Side-chain replacements in a minibinder against a YqcI/YcgG family protein

The starting design was a 63-residue minibinder that sat with two helices and an N-terminal loop against its target, a YqcI/YcgG family protein from Pseudomonadota. Nothing here was measured: the structures and the binding outcomes are all computed predictions.

Target sequence: MNGIVYTQSEIAKMQGWLGDMGRQILGRFNSDNAKQKALFPCLFARKAFAQGMVKFLPIVYMQDKAQYDLECFAQGLKNYLELAISAWDGKFNTAYPLLVVFEPVQGYSQTKDYQDIFVQALQYLIDNDEKSWVGEIPFNPNQEFWTMCFHGVQIFINVSHPNHHLRLSRNLCDTLILVINPRERFDVFAGDNEAGYAIREQIRKNIDNYDLIPRSPLLGHYQLGELEWVQYMLPVTNDEKSMQCPLSFERYYKK

Starting design: MDDGFNRENLLKIFEKARKDFRREYRRLRRRGDHRGAREVRKQMKQQYNQLEFHLDLLRDQEQ

Folding the sequences together gives this model.
Amino acid sequence: MNGIVYTQSEIAKMQGWLGDMGRQILGRFNSDNAKQKALFPCLFARKAFAQGMVKFLPIVYMQDKAQYDLECFAQGLKNYLELAISAWDGKFNTAYPLLVVFEPVQGYSQTKDYQDIFVQALQYLIDNDEKSWVGEIPFNPNQEFWTMCFHGVQIFINVSHPNHHLRLSRNLCDTLILVINPRERFDVFAGDNEAGYAIREQIRKNIDNYDLIPRSPLLGHYQLGELEWVQYMLPVTNDEKSMQCPLSFERYYKK
Amino acid sequence: MDDGFNRENLLKIFEKARKDFRREYRRLRRRGDHRGAREVRKQMKQQYNQLEFHLDLLRDQEQ
Repeated sequence: MNGIVYTQSEIAKMQGWLGDMGRQILGRFNSDNAKQKALFPCLFARKAFAQGMVKFLPIVYMQDKAQYDLECFAQGLKNYLELAISAWDGKFNTAYPLLVVFEPVQGYSQTKDYQDIFVQALQYLIDNDEKSWVGEIPFNPNQEFWTMCFHGVQIFINVSHPNHHLRLSRNLCDTLILVINPRERFDVFAGDNEAGYAIREQIRKNIDNYDLIPRSPLLGHYQLGELEWVQYMLPVTNDEKSMQCPLSFERYYKK
Repeated sequence: MDDGFNRENLLKIFEKARKDFRREYRRLRRRGDHRGAREVRKQMKQQYNQLEFHLDLLRDQEQ
């Protein structure tokens, strides 16, 4: 295990499953991709791709242990967050997004499998975090203004998986993907102001044009008091309830 | 609004915000609230960086 974060150019040239998955993801973000009828909805993702800024963290499935290497996930995310915070000068050209790519495994590809892996991954971060939870952020995901935190950083997570046959904007490639960004960037680039509301609504309109299903009613804005947990992994249809948060924060209450 | 993410509207938003920040900055300076005045200047810079980025996104779409 190594927690290595790869650059966009490295992934584009790579052989094997990681290169295959990475090229599918990059093809989604590429505005010049003739195979897509509509542009990918997230303007930030398209620009990050155009500038060669996307970072990738592969999570290998350990056959001999029948589990994903979550220690690699935690170490890789830590390394990424340290770099991302130190490198960011407040402008977009240093705001590198992270895509965590789980190795595709035959027979481990149902929506419930992806839900279970997502939960296990976040629980591992909670249980193995070397830094305190961010002081003003509640522990309970059902509380207003809750966000996931790791390594002293508030993060936002967008989950993609291939069983989104209608919500195509959450289907980046043939495996589970976690798109992770430090939350501070959204406060800067989209913000709780009139310009931020304008670009968010534009992205939602883009989603309506791209997906084969109307935008999820669960989508919201952190600073408006809407629950963030339910936005990470959206249901495959709009009439399904979001996954209840099964995460345990008991380690923080017992101090 | 239906025409929210376009150059004309973004420039209007910025000009309004710039005027509001200048007014608040002057008010805080007159009251001797120098920490508040510095915070307002910081927020104004952040708004300008946001506008610059949004305008850059719009230029990309025009290509």

The binder's second helix supplied most of the interface. Its F53 lay against target F44, K47, F92 and F189, with binder L57 alongside on target L43, F44 and K47. Binder D56 and D60 formed salt bridges with that same lysine. Binder Q47, Q50 and H54 made hydrogen bonds to the stretch of target from F189 to N193. From the first helix, L10 and I13 met the target around A195, while F5 in the binder's loop reached target L43, I199 and Q202. Each candidate was made from the best design so far, called the parent, and compared with it.

The first candidate carried H54A in the second helix. The histidine had hydrogen-bonded to the backbone of target F189 and rested against A195 and I199. Predicted affinity fell sharply, and the candidate was dropped. It could not be placed on the target with confidence, so its contacts were unknown. A lone methyl group probably left too much of the histidine's space empty.

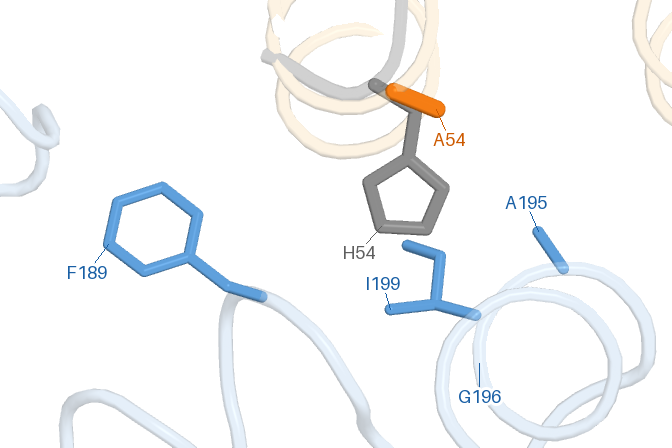
Binder replacement H54A beside target F189, A195, G196 and I199, with the old side chain in gray, the new one in orange and target residues in blue. In every panel, a dashed line is a polar contact in that particular model; the discussion ignores those that don't recur across predictions.

F53E changed the neighboring binder residue, whose ring had touched target F44, K47, F92 and F189. This replacement was predicted to weaken binding greatly, and the parent stayed. No reliable bound arrangement emerged. The likely cost was stripping water from a carboxylate to put it among aromatic rings, which the nearby target K47 apparently could not repay.

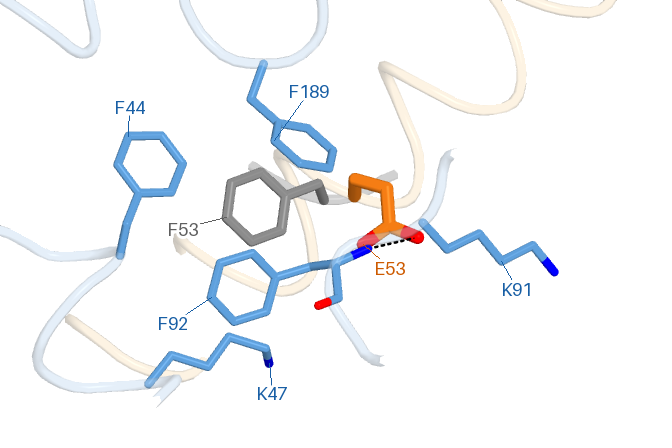
F53E on the binder, shown with target F44, K47, K91, F92 and F189.

In the binder's loop, F5W replaced a phenylalanine that had leaned on target L43, I199 and Q202. Predicted affinity rose, and this candidate became the parent. The tryptophan kept those partners and added target A198, although binder L57 lost its contact with target L43. The broader indole ring plausibly covered more of this largely nonpolar helical surface.

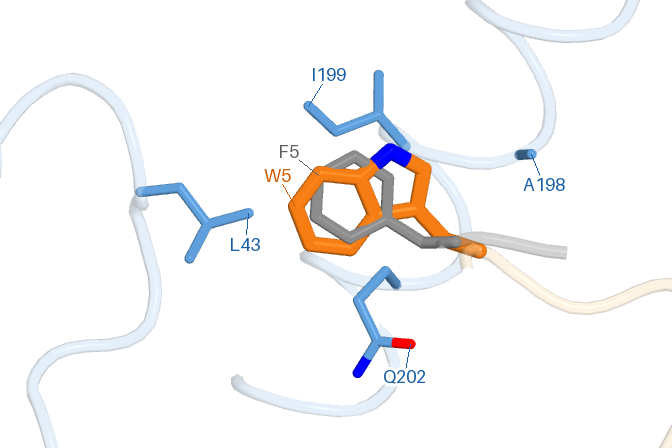
F5W in the binder's loop, with target L43, A198, I199 and Q202.

With W5 in place, F14Y added a hydroxyl to a first-helix ring that touched target A195 in the parent. The replacement was predicted to weaken binding and was not kept. The tyrosine had no consistent contact with the target. Binder Q50 also lost its hydrogen bond to the target A190 backbone, and binder F53 came away from target K47, while binder L57 regained target L43. Making room for the hydroxyl may have shifted how the helices sat.

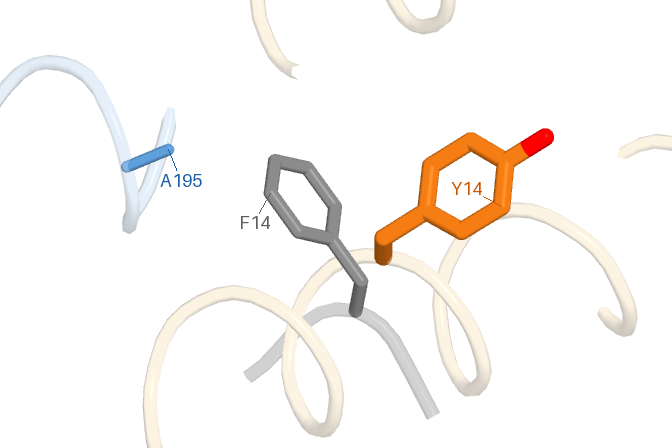
F14Y on the binder, next to target A195.

H54I put a branched, nonpolar side chain in place of the histidine that bonded to the target F189 backbone and lay against A195 and I199. Predicted affinity was about unchanged, so the parent was retained. The isoleucine only grazed target A195. Binder L10 and I13 lost their contacts with that alanine, and binder Q50 lost its bond to the target A190 backbone. In exchange, binder Q46 met target V188, and binder N49 settled against target G90 and bonded to its backbone. The histidine's hydrogen bond therefore seemed dispensable, perhaps because a medium-sized side chain allowed a different seating of similar quality.

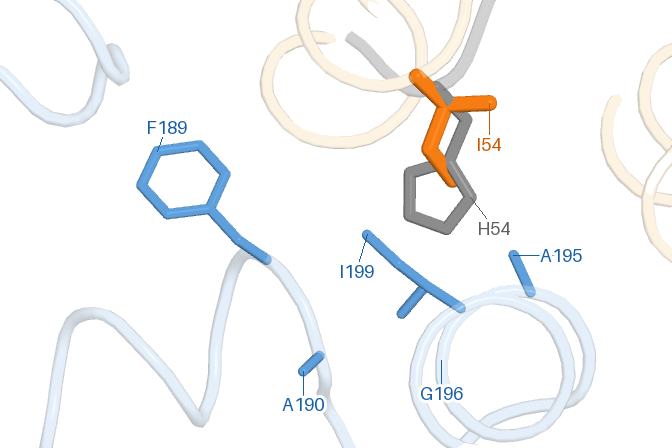
H54I on the binder, among target F189, A190, A195, G196 and I199.

F53K brought a positive charge to the binder position whose ring had lain against target F44, K47, F92 and F189. Predicted affinity fell steeply, and the parent stood. The modelled complex was too uncertain for contacts to be read. Since glutamate had fared similarly, this aromatic patch appeared to disfavor charge of either sign, and lysine may also have been repelled by target K47.

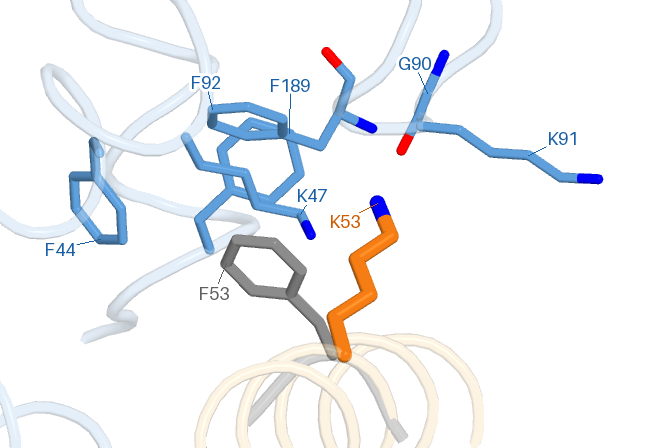
The F53K variant laid onto the parent's pose, with target F44, K47, G90, K91, F92 and F189.

Q50L removed a second-helix amide that had hydrogen-bonded to target N193 and the backbone of A190. It was predicted to weaken binding, and glutamine was kept. The leucine rested against target F189 but could make neither bond. Elsewhere, binder Q61 gained a hydrogen bond to target N206, while binder L10 left target A195 and binder F53 left target K47. Nonpolar contact was apparently a poor trade where the target offered polar groups to pair with.

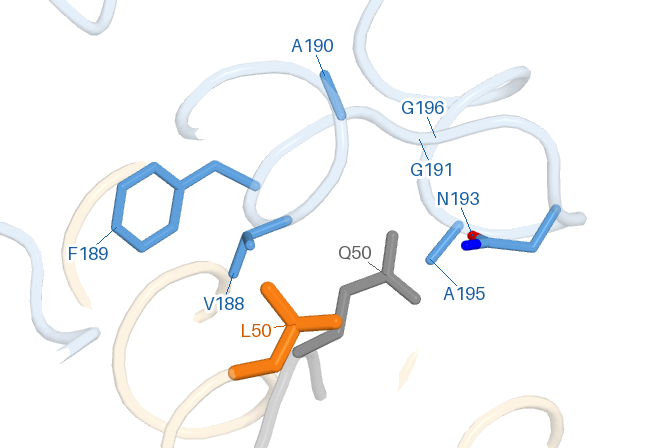
Q50L on the binder, with target V188, F189, A190, G191, N193, A195 and G196.

Farther along the same helix, L57M replaced a leucine that touched target F44 and K47 in the parent. The fall in predicted affinity was large, and the candidate was set aside. Methionine contacted target L43 and K47 but not F44. Binder F53 lost target K47, whereas binder Q50 gained both contact with target F189 and a bond to its backbone. The branched leucine may have fitted better than the longer, more flexible methionine, but these modest shifts did not explain the size of the loss.

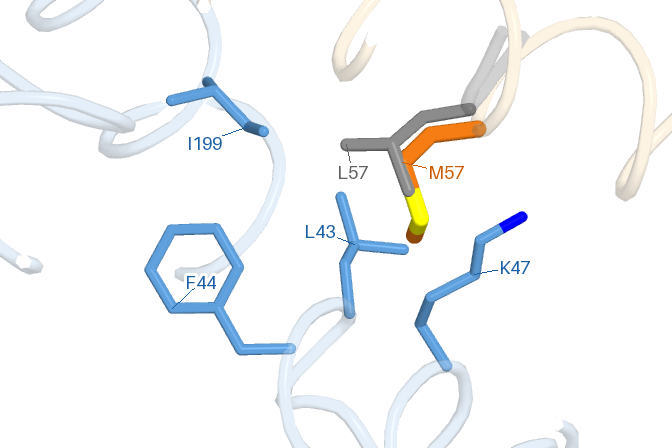
L57M on the binder, facing target L43, F44, K47 and I199.

H54W placed a tryptophan where the binder's histidine had met the target F189 backbone, A195 and I199. Binding was predicted to weaken severely, leaving the parent in place. No trustworthy placement on the target was found. Taken with the alanine and isoleucine results, this suggested a site with a preferred size: histidine and isoleucine fitted, alanine was probably too small, and tryptophan too bulky.

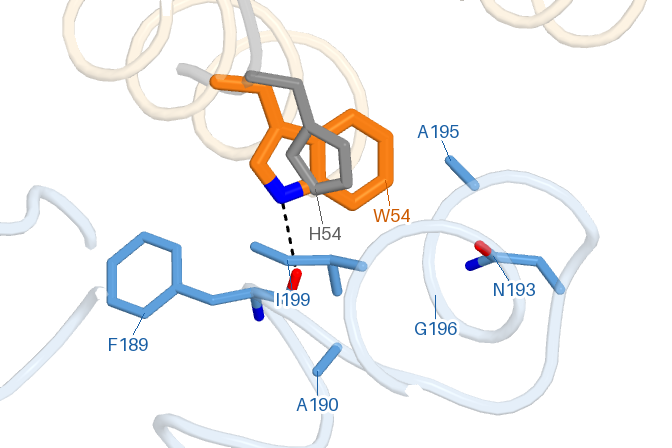
H54W on the binder, shown with target F189, A190, N193, A195, G196 and I199.

In the first helix, I13F replaced an isoleucine that had rested on target E194 and A195. The change was predicted to strengthen binding, and the design carrying F5W+I13F became the parent. The phenylalanine kept both partners and extended to target N193. Binder Q46 gained contact with target V188, and binder N49 came against target G90 and bonded to its backbone. Meanwhile binder F53 lost target K47, and binder L57 lost target F44. The flat ring probably covered the start of the target helix more fully, and the adjustments along the binder's second helix may have contributed.

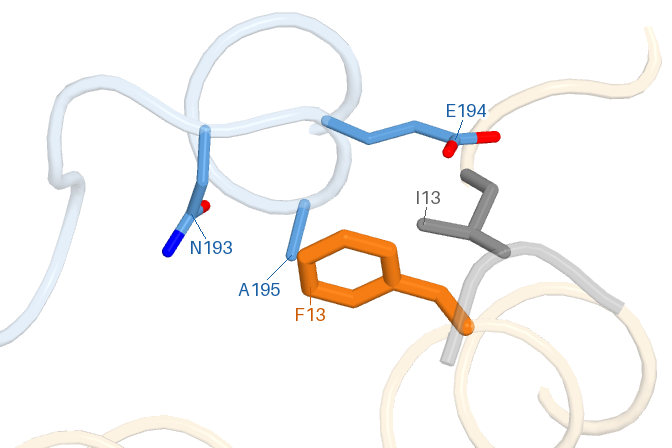
I13F on the binder, beside target N193, E194 and A195.

On this parent, F53L exchanged the ring touching target F44, F92 and F189 for an aliphatic side chain. Predicted affinity held about level, and the replacement was not carried forward. Leucine reached the same phenylalanines as well as target K47. Binder L57 recovered target F44, and binder N49 lost its close packing with target G90. In light of the charged replacements, the position seemed to need a sizeable hydrophobic group, though not necessarily an aromatic one.

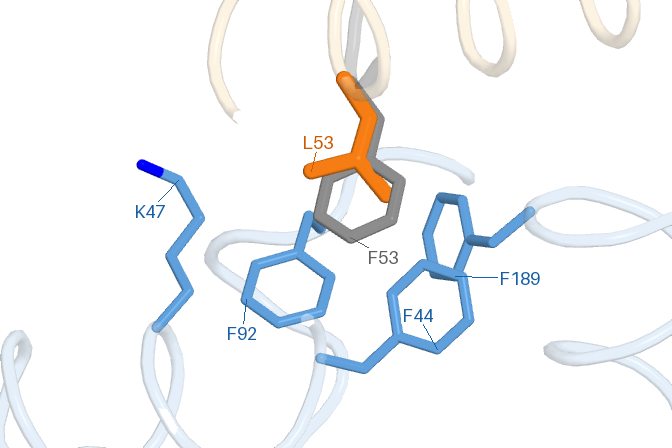
F53L on the binder, with target F44, K47, F92 and F189.

D3Y altered a residue in the binder's loop that had no lasting contact with the target. There was no appreciable change in predicted affinity, and the parent stayed. The tyrosine found no steady partner either, and the rest of the interface was unaltered. An aromatic ring in this loop presumably helped only where it could reach the target, as at position 5.

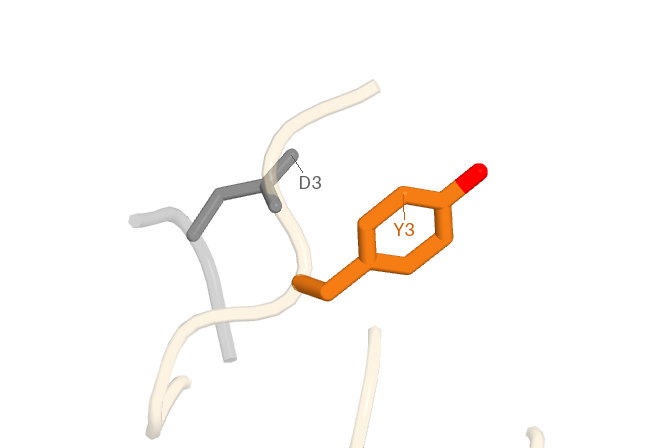
D3Y in the binder's loop, with no target residue near enough to be drawn.

Next to it, G4D gave a side chain to a binder glycine that had just brushed target A198. Predicted binding remained much the same, so glycine was retained. The aspartate likewise only skimmed A198, and binder N49 no longer nestled against target G90. The position probably lay too near the edge of the interface for the added charge to matter.

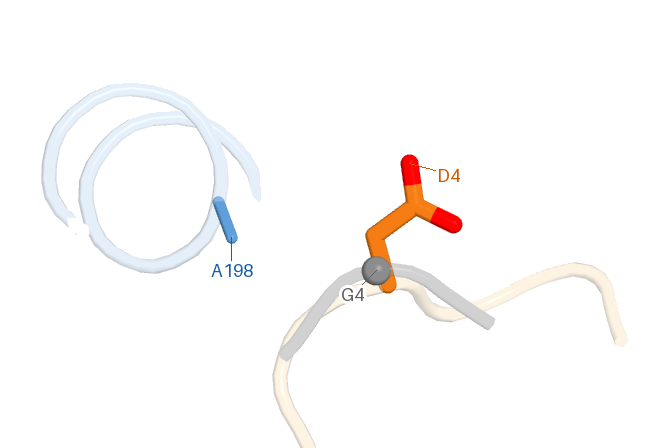
G4D in the binder's loop, near target A198.

M1V changed the binder's first residue, which had made no regular contact with the target. The candidate roughly matched the parent in predicted affinity and was not adopted. Valine also stayed free of the target, and no other contacts moved, as might be expected for a chain end facing solvent.

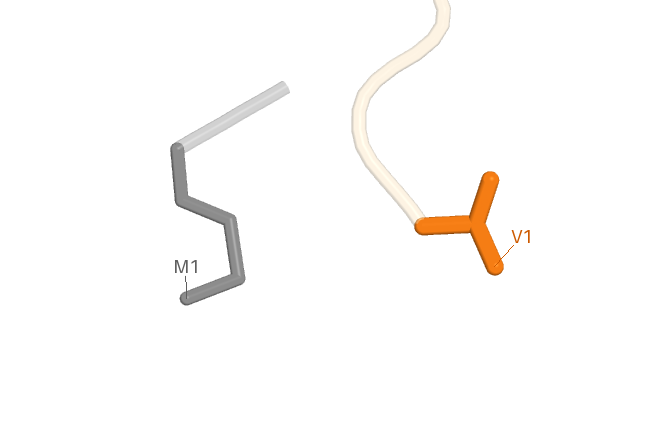
M1V with the old binder laid onto the new pose and no target residue close enough to show.

Q46D put a shorter, acidic side chain at a second-helix position that touched target V188. Predicted affinity neither rose nor fell appreciably, and the parent was kept. Aspartate maintained the V188 contact and gained nothing else. That contact apparently depended little on the glutamine's length or neutrality.

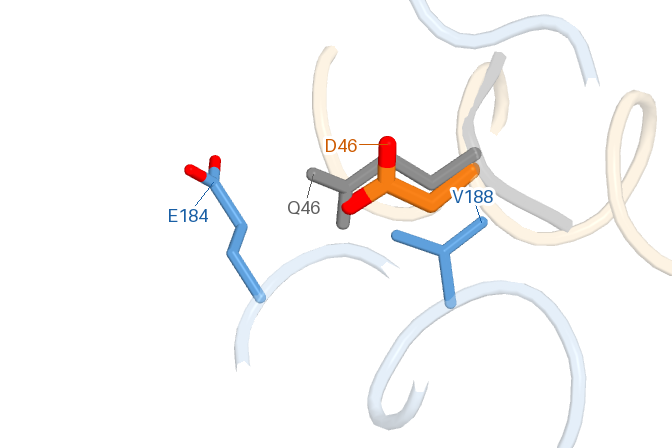
Q46D on the binder, with target E184 and V188.

E39R reversed a charge earlier in the binder's second helix, where the glutamate had no steady partner on the target. The replacement left predicted binding essentially as it was and was not taken up. Arginine did not engage the target either, although binder N49 lost its packing against target G90. The charge was probably too far from the target to have much influence.

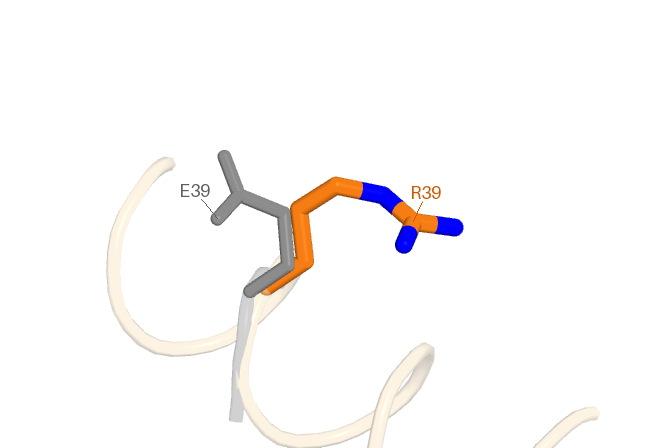
E39R on the binder, with no target residue within drawing distance.

H34R replaced a histidine near the beginning of that helix, also without persistent target contact. Predicted affinity was again about equal to that of the parent, which remained in place. The arginine formed no stable contact and the interface was undisturbed, consistent with a position outside the binding face.

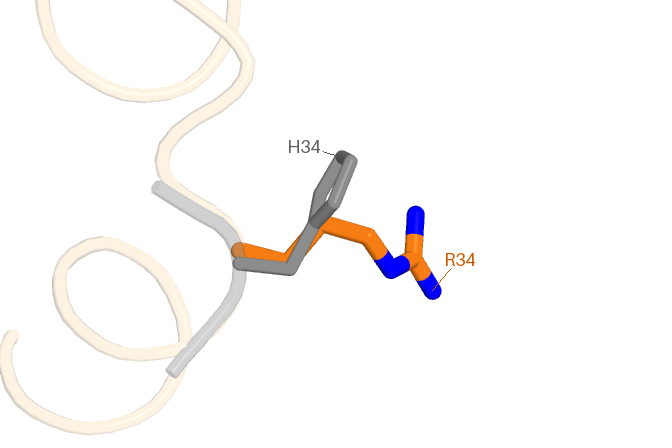
H34R on the binder, with no target residue close enough to appear.

The best design overall carried F5W+I13F, and its predicted affinity was far above that of the starting design.

Final design: MDDGWNRENLLKFFEKARKDFRREYRRLRRRGDHRGAREVRKQMKQQYNQLEFHLDLLRDQEQ

Its interface was modelled with confidence. Binder W5 covered target L43, A198, I199 and Q202, while binder L10, F13 and F14 gathered around target A195. The second helix ran across the target's aromatic patch and also engaged a target loop, where binder N49 hydrogen-bonded to the G90 backbone and to K91, and binder E52 formed a salt bridge with K91.

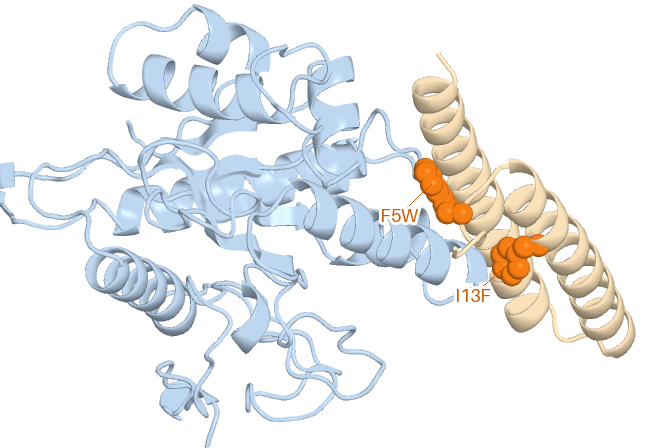
The whole final complex, with the target in pale blue, the binder in pale orange and the side chains changed by F5W+I13F as orange spheres.

For this target, the predictions favored a hydrophobic center flanked by large aromatic side chains. Binder position 53 needed a nonpolar residue, phenylalanine or leucine, against target F44, F92 and F189, and leucine was strongly preferred to methionine at 57. Position 54 accepted the medium-sized histidine or isoleucine. The gains came from enlarging residues that already touched the target: tryptophan at 5, over target L43, A198, I199 and Q202, and phenylalanine at 13, over target N193 to A195. Glutamine was favored over leucine at binder position 50, probably for its hydrogen bonds. Binder E52, D56 and D60 paired with target K91 and K47, but they were never replaced, so their contribution remained untested.

The predictions argued against either charge at binder position 53, a very small or very large residue at 54, and a hydroxyl on the ring at 14. The replacements tried at positions 1, 3, 4, 34, 39 and 46, at the rim of the interface or beyond it, were tolerated but brought no predicted gain in binding.